# Nanobody replacements against a helical face of CheD

The binder covers a largely helical surface of a probable chemoreceptor glutamine deamidase, CheD, from Paracoccaceae. On this face, leucine, alanine and aromatic side chains lie among charged ones. The binder is a nanobody of 125 residues, numbered sequentially along its chain, as is the target. Every structure and binding change here comes from a computational model, and none is measured.

Target sequence: MAPRRGWPEGLSTQTIAVIRGEFHVSDDPEIVLSTVLGSCVSVCLYDLDRRIGGMNHYLLADASEGEAASLKYGANAMELLINNLLKRGATRARLQAKVFGGSRMNGRFADIGPRNAEFALRYLAAEDFPVVARDLGGAEARRVNFHPATGKARVVHVGGTVEPAIAAPPPPRPSTRPAASAGVTLF

Starting nanobody: QVQLQESGGGLVQPGGSLRLSCAASGFTILDYGMGWFRQAPGKEREFVAASFAIFGRTNYADSVKGRFTISTDNAKNTVYLQMNSLNSGDTAVYYCAAARKPRKGLTSTTGYDYWGQGTQVTVSS

Modelled complex:
């Protein structure tokens, strides 16, 4: 019997990027879903018994489009993820959520991140999906790696306002910067 | 305390239009399922329309599809029912209702926790 280890260890993994407007669902234990979030939010949903999960990545529409349009866009991002999980055998009652992102940007768009995070929390509450972990808000970008077959997540904060660190985060692997490596949090 | 207050009812000719308003207090309509029901004399209260804003969804009774539109103004905490192409079958007292759990597909009165007093709509030739 192999000893239990931290995530992901002892596995050959393939990383799939989930960019803004996308979602991905997998029950393959060799798949890791990865995304980079500034003001955007990623919701990770999973069913531990079915051993399946998925990740989306969304940004609510601009406030100038109107609140109703923003809510409809966010709801669609959630429905696509949920419906795909259900089609592949997840059970609604067993879905659990982990939520990441929603950083507050400086300037006139400072509330976009917090608004994205608030929407995710309200939507998940309305669906009765428990949020079992979160890393929301703050001023830093994040790389999130999510293992859909187990529901485990790792988050690395990309420090500061240094342009290269925020604009072009590295591929899904431990950061090469000491501060980013020190910021790894298991969820 | 939760309160719902309807307004905008009245007398209208067949083919005409009316807009009903439902001002909500004591809760935020974004977090609730909001619905419109109606009751004609001697009839049971029947579903007309529902809005589940957090889900980006609306639902309509077949008899009103294409003629009625439910909408919300979250800044005013108010739900509207725009009624077009009215006919005599639309004559009823219209009620605003709110459900604490904004579940999809709520078309029964039993799914709603709070109700307004109603506003009369009369379509008369």

In the starting model, the binder's CDR1 and CDR2 loops lie against target L71 and the stretch from F119 to E127. Binder D31, R57, K101 and K104 form salt bridges, and framework N74 hydrogen-bonds to target E67. Each step makes its replacements in the best design so far.

## Step 1

The replacements are L30→D/F55→M/P102→N/K104→L. Binder L30 rests against target L71 and R122, F55 covers Y123, A126 and E127, and P102 grazes A126. K104 pairs with target E127 while sitting near the like-charged R92.

Predicted affinity falls sharply relative to the starting design, which is kept. The model cannot place the variant reliably. A charge next to target L71 and the loss of a salt bridge are both plausible costs, but the replacements cannot be judged separately.

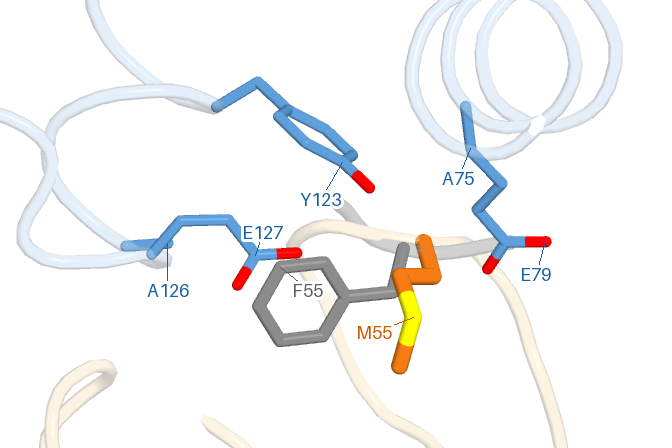
F55→M overlaid on the earlier pose near target Y123, A126 and E127, with the old side chain gray, the new one orange and target residues blue. In every panel, a dashed line is a polar contact in that particular model; the text counts only contacts that most of the models share.

## Step 2

A53→W enlarges a CDR2 residue that only brushes target L71.

Judged against the starting design, the variant's predicted hold is much looser, and it is dropped. No dependable pose emerges. The rigid indole ring may be too large for the space beside L71, displacing the neighbouring binder residues I54 and F55.

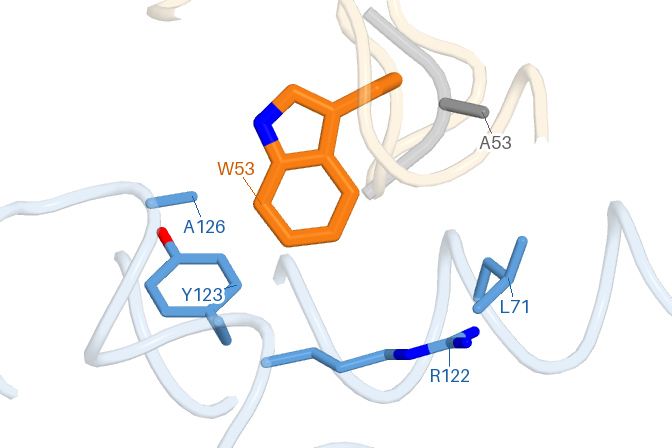
A53→W overlaid on the earlier pose, with target L71, R122, Y123 and A126.

## Step 3

The binder is altered by L30→I/D31→E/R57→L/P102→I. L30 contacts target L71 and R122, and P102 lightly touches A126. D31 and R57 form salt bridges with target R122 and E79, respectively.

The modelled grip is greatly loosened, so the starting design stays. The variant's position on the target is uncertain. Leucine cannot pair with E79, and even the conservative replacements alter branching or reach, so the loss may have several sources.

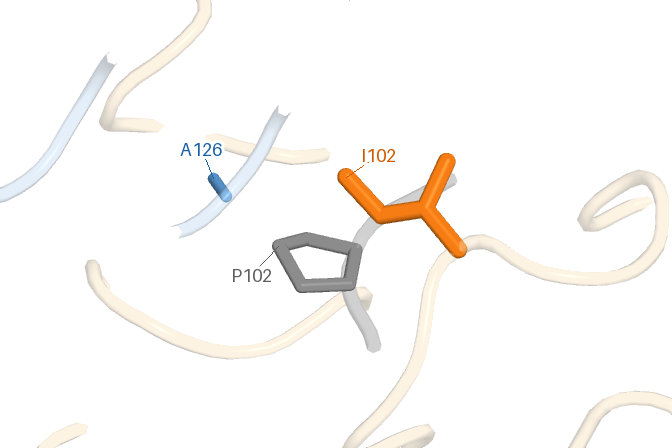
P102→I overlaid on the earlier pose beside target A126.

## Step 4

This step makes F55→L/G56→W/K101→R/R103→A. F55 lies against target Y123, A126 and E127, while G56 skims K72 and A75. K101 pairs with target D128, and R103 has no consistent contact.

The predicted effect on binding is an improvement, and this becomes the best design so far. L55 keeps the phenylalanine's partners, and W56 spreads over target A68, L71 and K72. R101 only grazes D128, and A103 makes no lasting contact. The pose shifts, bringing binder F52 against target A126 and giving R57 an added salt bridge to E127.

Tryptophan covers nonpolar surface that glycine leaves open, which is a plausible source of the gain. The replacements arrive together, however, so none can take the credit alone.

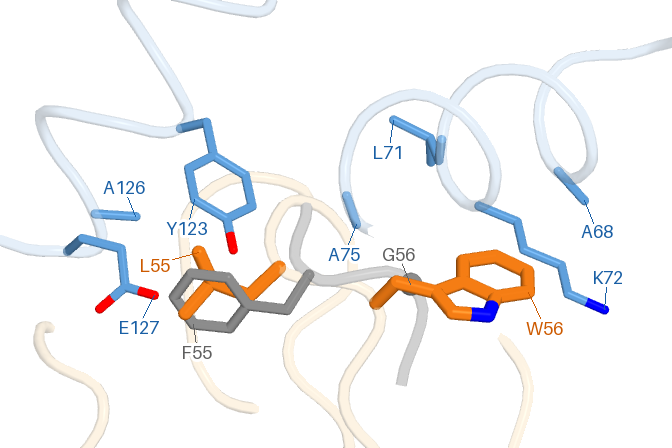
F55→L/G56→W with target A68, L71, K72, A75, Y123, A126 and E127.

## Step 5

The replacements are T28→F/L30→G/D31→A/R101→Y. Target R122 is touched lightly by T28, contacted by L30 and paired with D31. L30 also meets target L71, and R101 brushes D128.

Against the best design so far, predicted binding is far weaker, and the variant is set aside. The model finds no convincing arrangement. Glycine and alanine remove both the packing and the negative charge around R122, a likely cost, though the new aromatic residues may contribute too.

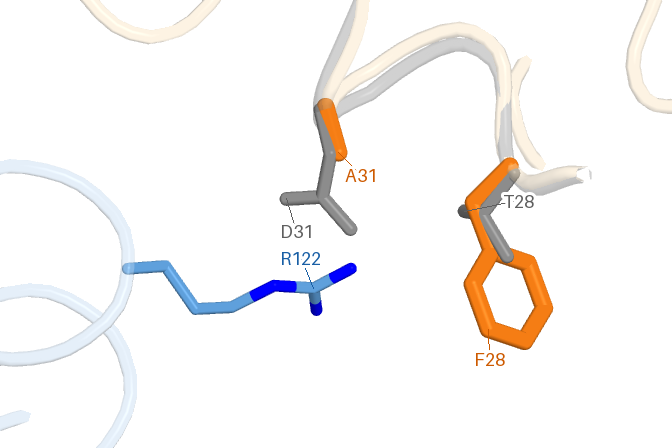
D31→A/T28→F overlaid on the earlier pose around target R122.

## Step 6

T28→R/L55→G changes a threonine at the edge of target R122 and the leucine covering Y123, A126 and E127.

Computed affinity drops steeply, leaving the step 4 design in place. The complex has no reliable geometry. Glycine would uncover the patch around Y123, and arginine would bring positive charge near R122. Either could account for the result.

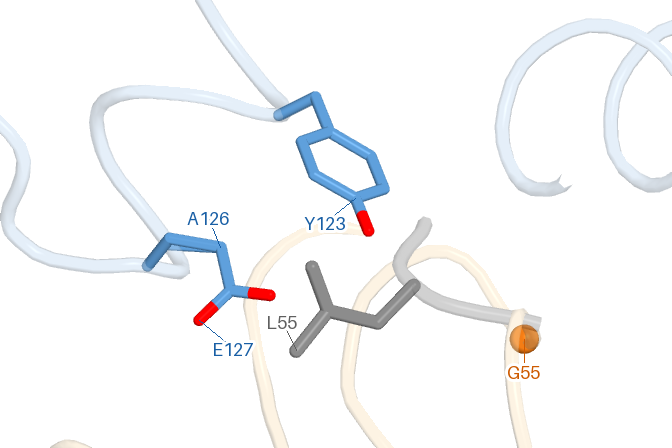
L55→G overlaid on the earlier pose, facing target Y123, A126 and E127.

## Step 7

D31→L acts alone on the aspartate that forms a salt bridge with target R122.

Judged against the best design so far, the expected hold is much looser, and D31 stays. The model cannot settle on a placement. Leucine offers the arginine neither an opposite charge nor a hydrogen-bond acceptor, which suggests that this position needs polar chemistry.

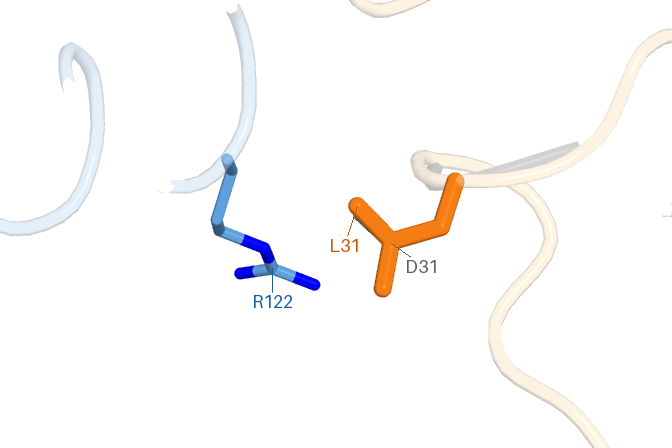
D31→L overlaid on the earlier pose next to target R122.

## Step 8

The binder is altered by D31→N, exchanging the same partner of target R122 for a neutral amide of similar shape.

The predicted grip is loosened, though less severely than with leucine, and aspartate is again kept. N31 lies against R122 and hydrogen-bonds to it, but the salt bridge is gone. Together with step 7, this suggests that a hydrogen bond preserves the pose while the negative charge adds strength.

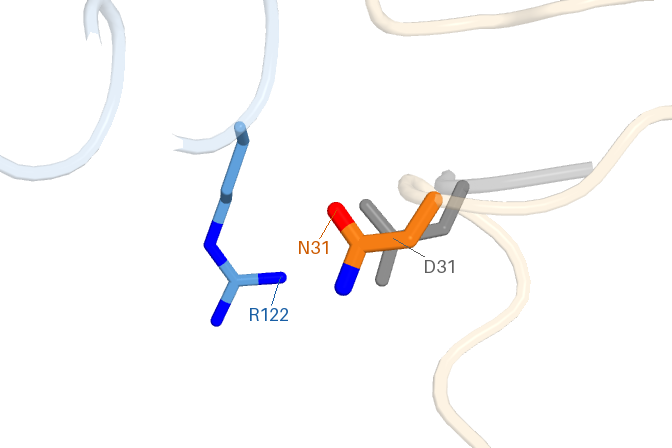
D31→N beside target R122.

## Step 9

I54→V shortens a CDR2 side chain nestled against target F119, R122 and Y123.

The computed effect on binding is a large reduction, so I54 is retained. No trustworthy pose is found. Valine keeps the branching and nonpolar character of isoleucine and lacks just one carbon, so the aromatic patch probably demands a close fit.

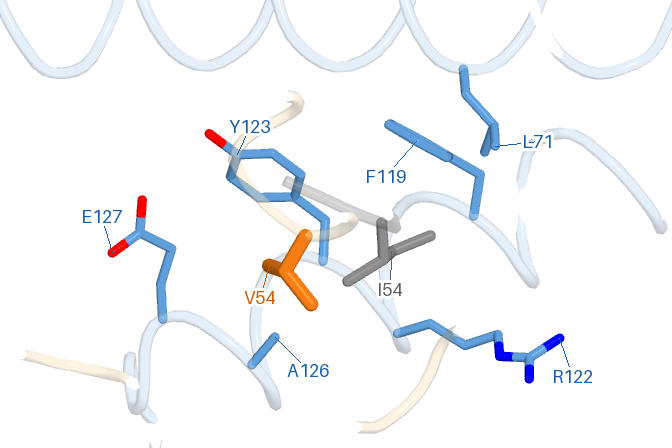
I54→V overlaid on the earlier pose near target F119, R122 and Y123.

## Step 10

The replacements are T28→E/R57→Y. T28 grazes target R122. R57 forms salt bridges with target E79 and E127, close to the positive R92.

Against the best design so far, predicted binding is about equivalent, and the variant is not carried forward. Its pose is different: E28 rests against target S39 and hydrogen-bonds to it, including to its backbone, while Y57 has no stable partner. The new contacts may offset the lost salt bridges, so this result does not show that R57 is dispensable in the earlier pose.

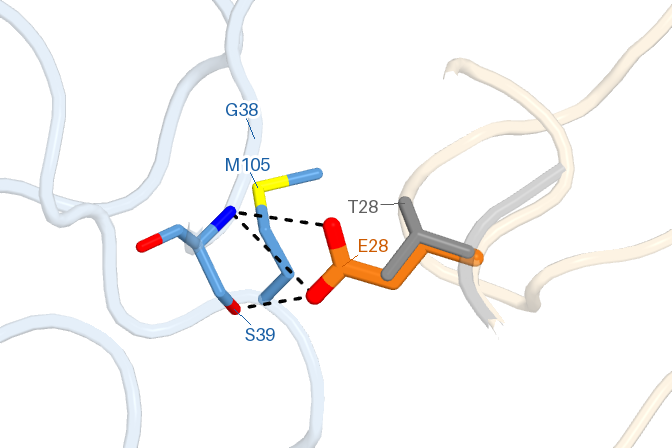
T28→E near target G38, S39 and M105, with the old binder laid onto the new pose.

## Step 11

R57→I changes only the arginine that links target E79 and E127 near R92.

Predicted affinity is greatly decreased, and R57 stays. The variant cannot be positioned with confidence. A short nonpolar side chain cannot pair with either glutamate, and that loss appears to outweigh any relief of repulsion from R92. Unlike step 10, no alternative arrangement appears.

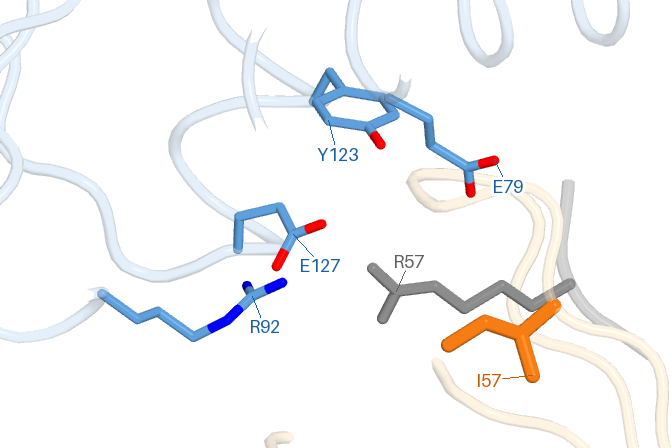
R57→I overlaid on the earlier pose among target E79, R92, Y123 and E127.

## Step 12

L55→N puts an amide in place of the leucine lying against target Y123, A126 and E127.

Judged against the best design so far, the modelled hold is far looser, and the replacement is discarded. The pose is left unresolved. Asparagine is fairly close to leucine in size, so polarity is the likelier problem: burying an amide against a ring and a methyl group sacrifices its hydrogen bonds to water.

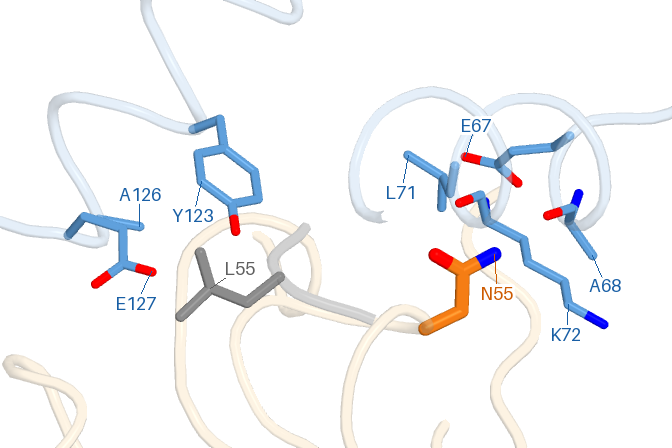
L55→N overlaid on the earlier pose, with target L71, Y123, A126 and E127 among the residues drawn.

## Step 13

The binder is altered by A53→W/R57→M. A53 brushes target L71, and R57 pairs with E79 and E127.

The expected grip is much loosened, so the step 4 design stands. The model gives no credible placement. Tryptophan at 53 was already costly alone in the starting design, and methionine has length but no charge for the glutamates. Their shares in the loss are unknown.

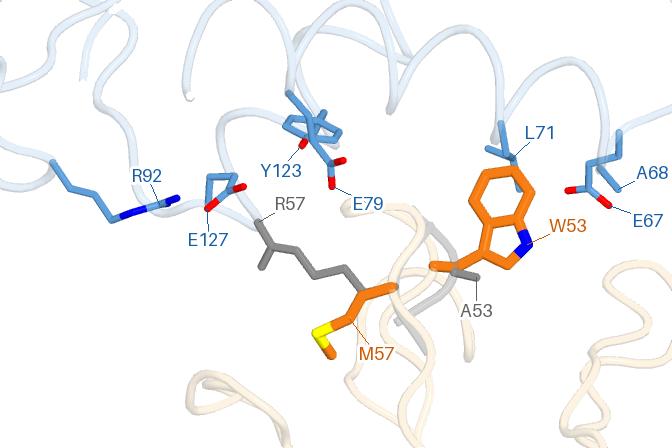
A53→W/R57→M overlaid on the earlier pose near target L71, E79, R92 and E127.

## Step 14

This step makes I54→L/W56→V/R101→K/T107→S. I54 meets target F119, R122 and Y123, and W56 covers A68, L71 and K72. R101 just reaches target D128, while T107 has no regular contact.

The predicted effect on binding is a severe reduction, and none of these is kept. The binding geometry is uncertain. Leucine reshapes a position that proved sensitive in step 9, and valine covers much less surface than tryptophan. Both are reasonable suspects, although neither is isolated.

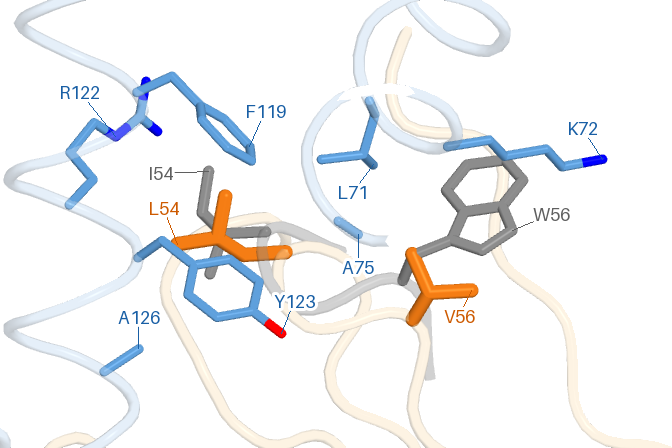
I54→L/W56→V with target L71, K72, F119, R122 and Y123.

## Step 15

Y32→A/G111→N changes a residue in CDR1 and another in CDR3, neither in steady contact with the target.

Against the best design so far, predicted binding is stronger, and both replacements are carried forward. A32 and N111 also stay clear of consistent contact, so the contacts do not explain the gain. An indirect effect on loop shape is possible.

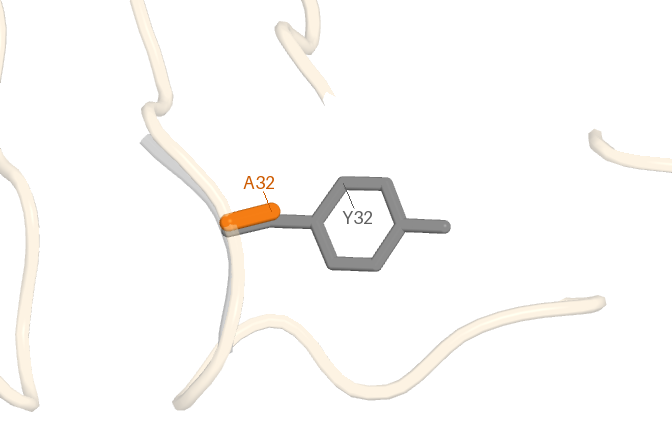
Y32→A, with no target residue close enough to be drawn.

## Step 16

A53→L returns to the alanine that lightly touches target L71.

Computed affinity roughly matches that of the step 15 design, which is kept with A53. L53 now sits against L71, yet the fuller contact brings no clear benefit. The site seems to accept a flexible, medium-sized side chain more readily than tryptophan, although the two were tried in different backgrounds.

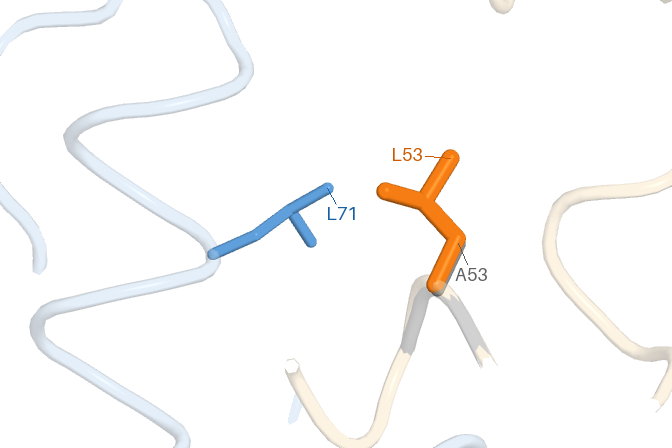
A53→L beside target L71.

## Step 17

The replacements are L55→I/W56→N. L55 contacts target Y123, A126 and E127. In the current model, W56 lies across target A68, L71, K72 and A75.

Judged against the best design so far, the predicted hold is much looser, and the pair is dropped. No well-defined complex results. Asparagine would give up the broad nonpolar cover of the indole, while isoleucine branches closer to the backbone than leucine and may fit differently. The two effects cannot be separated.

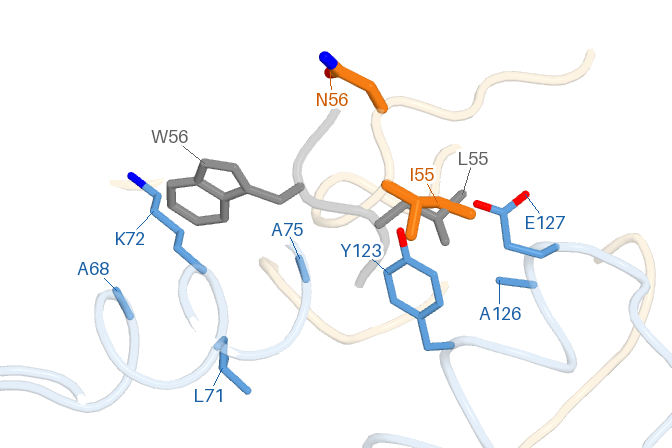
L55→I/W56→N overlaid on the earlier pose near target A68, L71, K72, Y123 and A126.

## Step 18

The binder is altered by F52→T, which replaces a CDR2 ring resting on target A126.

The predicted grip is tightened, and the replacement is kept. T52 has no persistent target contact, but binder A103 now lies against target E127 and D128. Removing the ring may let CDR3 settle closer to the target, trading a direct contact for a better fit nearby.

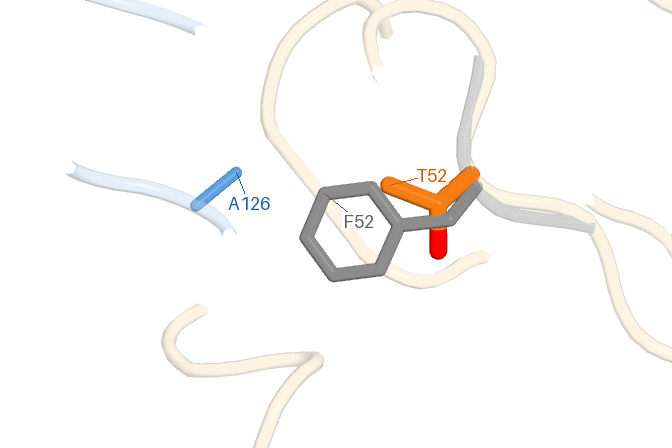
F52→T near target A126.

## The resulting design

The best design overall comes from step 18 and carries Y32→A/F52→T/F55→L/G56→W/K101→R/R103→A/G111→N. It is predicted to bind far more strongly than the start, and its interface is modelled with confidence.

Final nanobody: QVQLQESGGGLVQPGGSLRLSCAASGFTILDAGMGWFRQAPGKEREFVAASTAILWRTNYADSVKGRFTISTDNAKNTVYLQMNSLNSGDTAVYYCAAARRPAKGLTSTTNYDYWGQGTQVTVSS

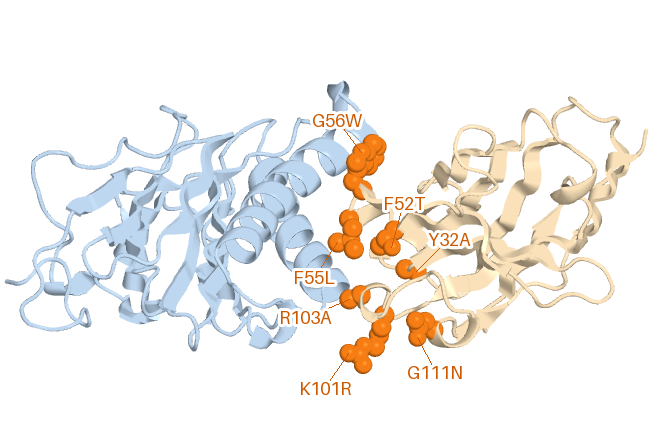
The whole final complex, with the target pale blue, the binder pale orange and side chains that differ from the start shown as orange spheres.

## What this target wants from a binder

The predictions favor a closely fitted nonpolar core, supplied mainly by CDR2. Binder position 54 suits isoleucine against target F119, R122 and Y123. Position 55 suits a hydrophobic residue, leucine or phenylalanine, over Y123, A126 and E127. Binder W56 covers target A68, L71 and K72, and L30 meets L71 and R122, although neither position was varied alone.

Around this core, the predictions favor complementary charges: aspartate at binder position 31 for target R122, and arginine at 57 for E79 and E127. In the final model, binder R101 also forms a salt bridge with target D128, while P102 lies against A126 and A103 against E127 and D128. Threonine is preferred to phenylalanine at 52, and A32 with N111 helps as a pair for reasons the contacts leave open.

The predictions argue against shortening I54, putting a polar residue such as asparagine at 55, removing the charge at 31, making 57 aliphatic or placing tryptophan at 53. Extra contact is not enough by itself: leucine at 53 adds some without a predicted gain, while giving up the ring at 52 improves predicted binding.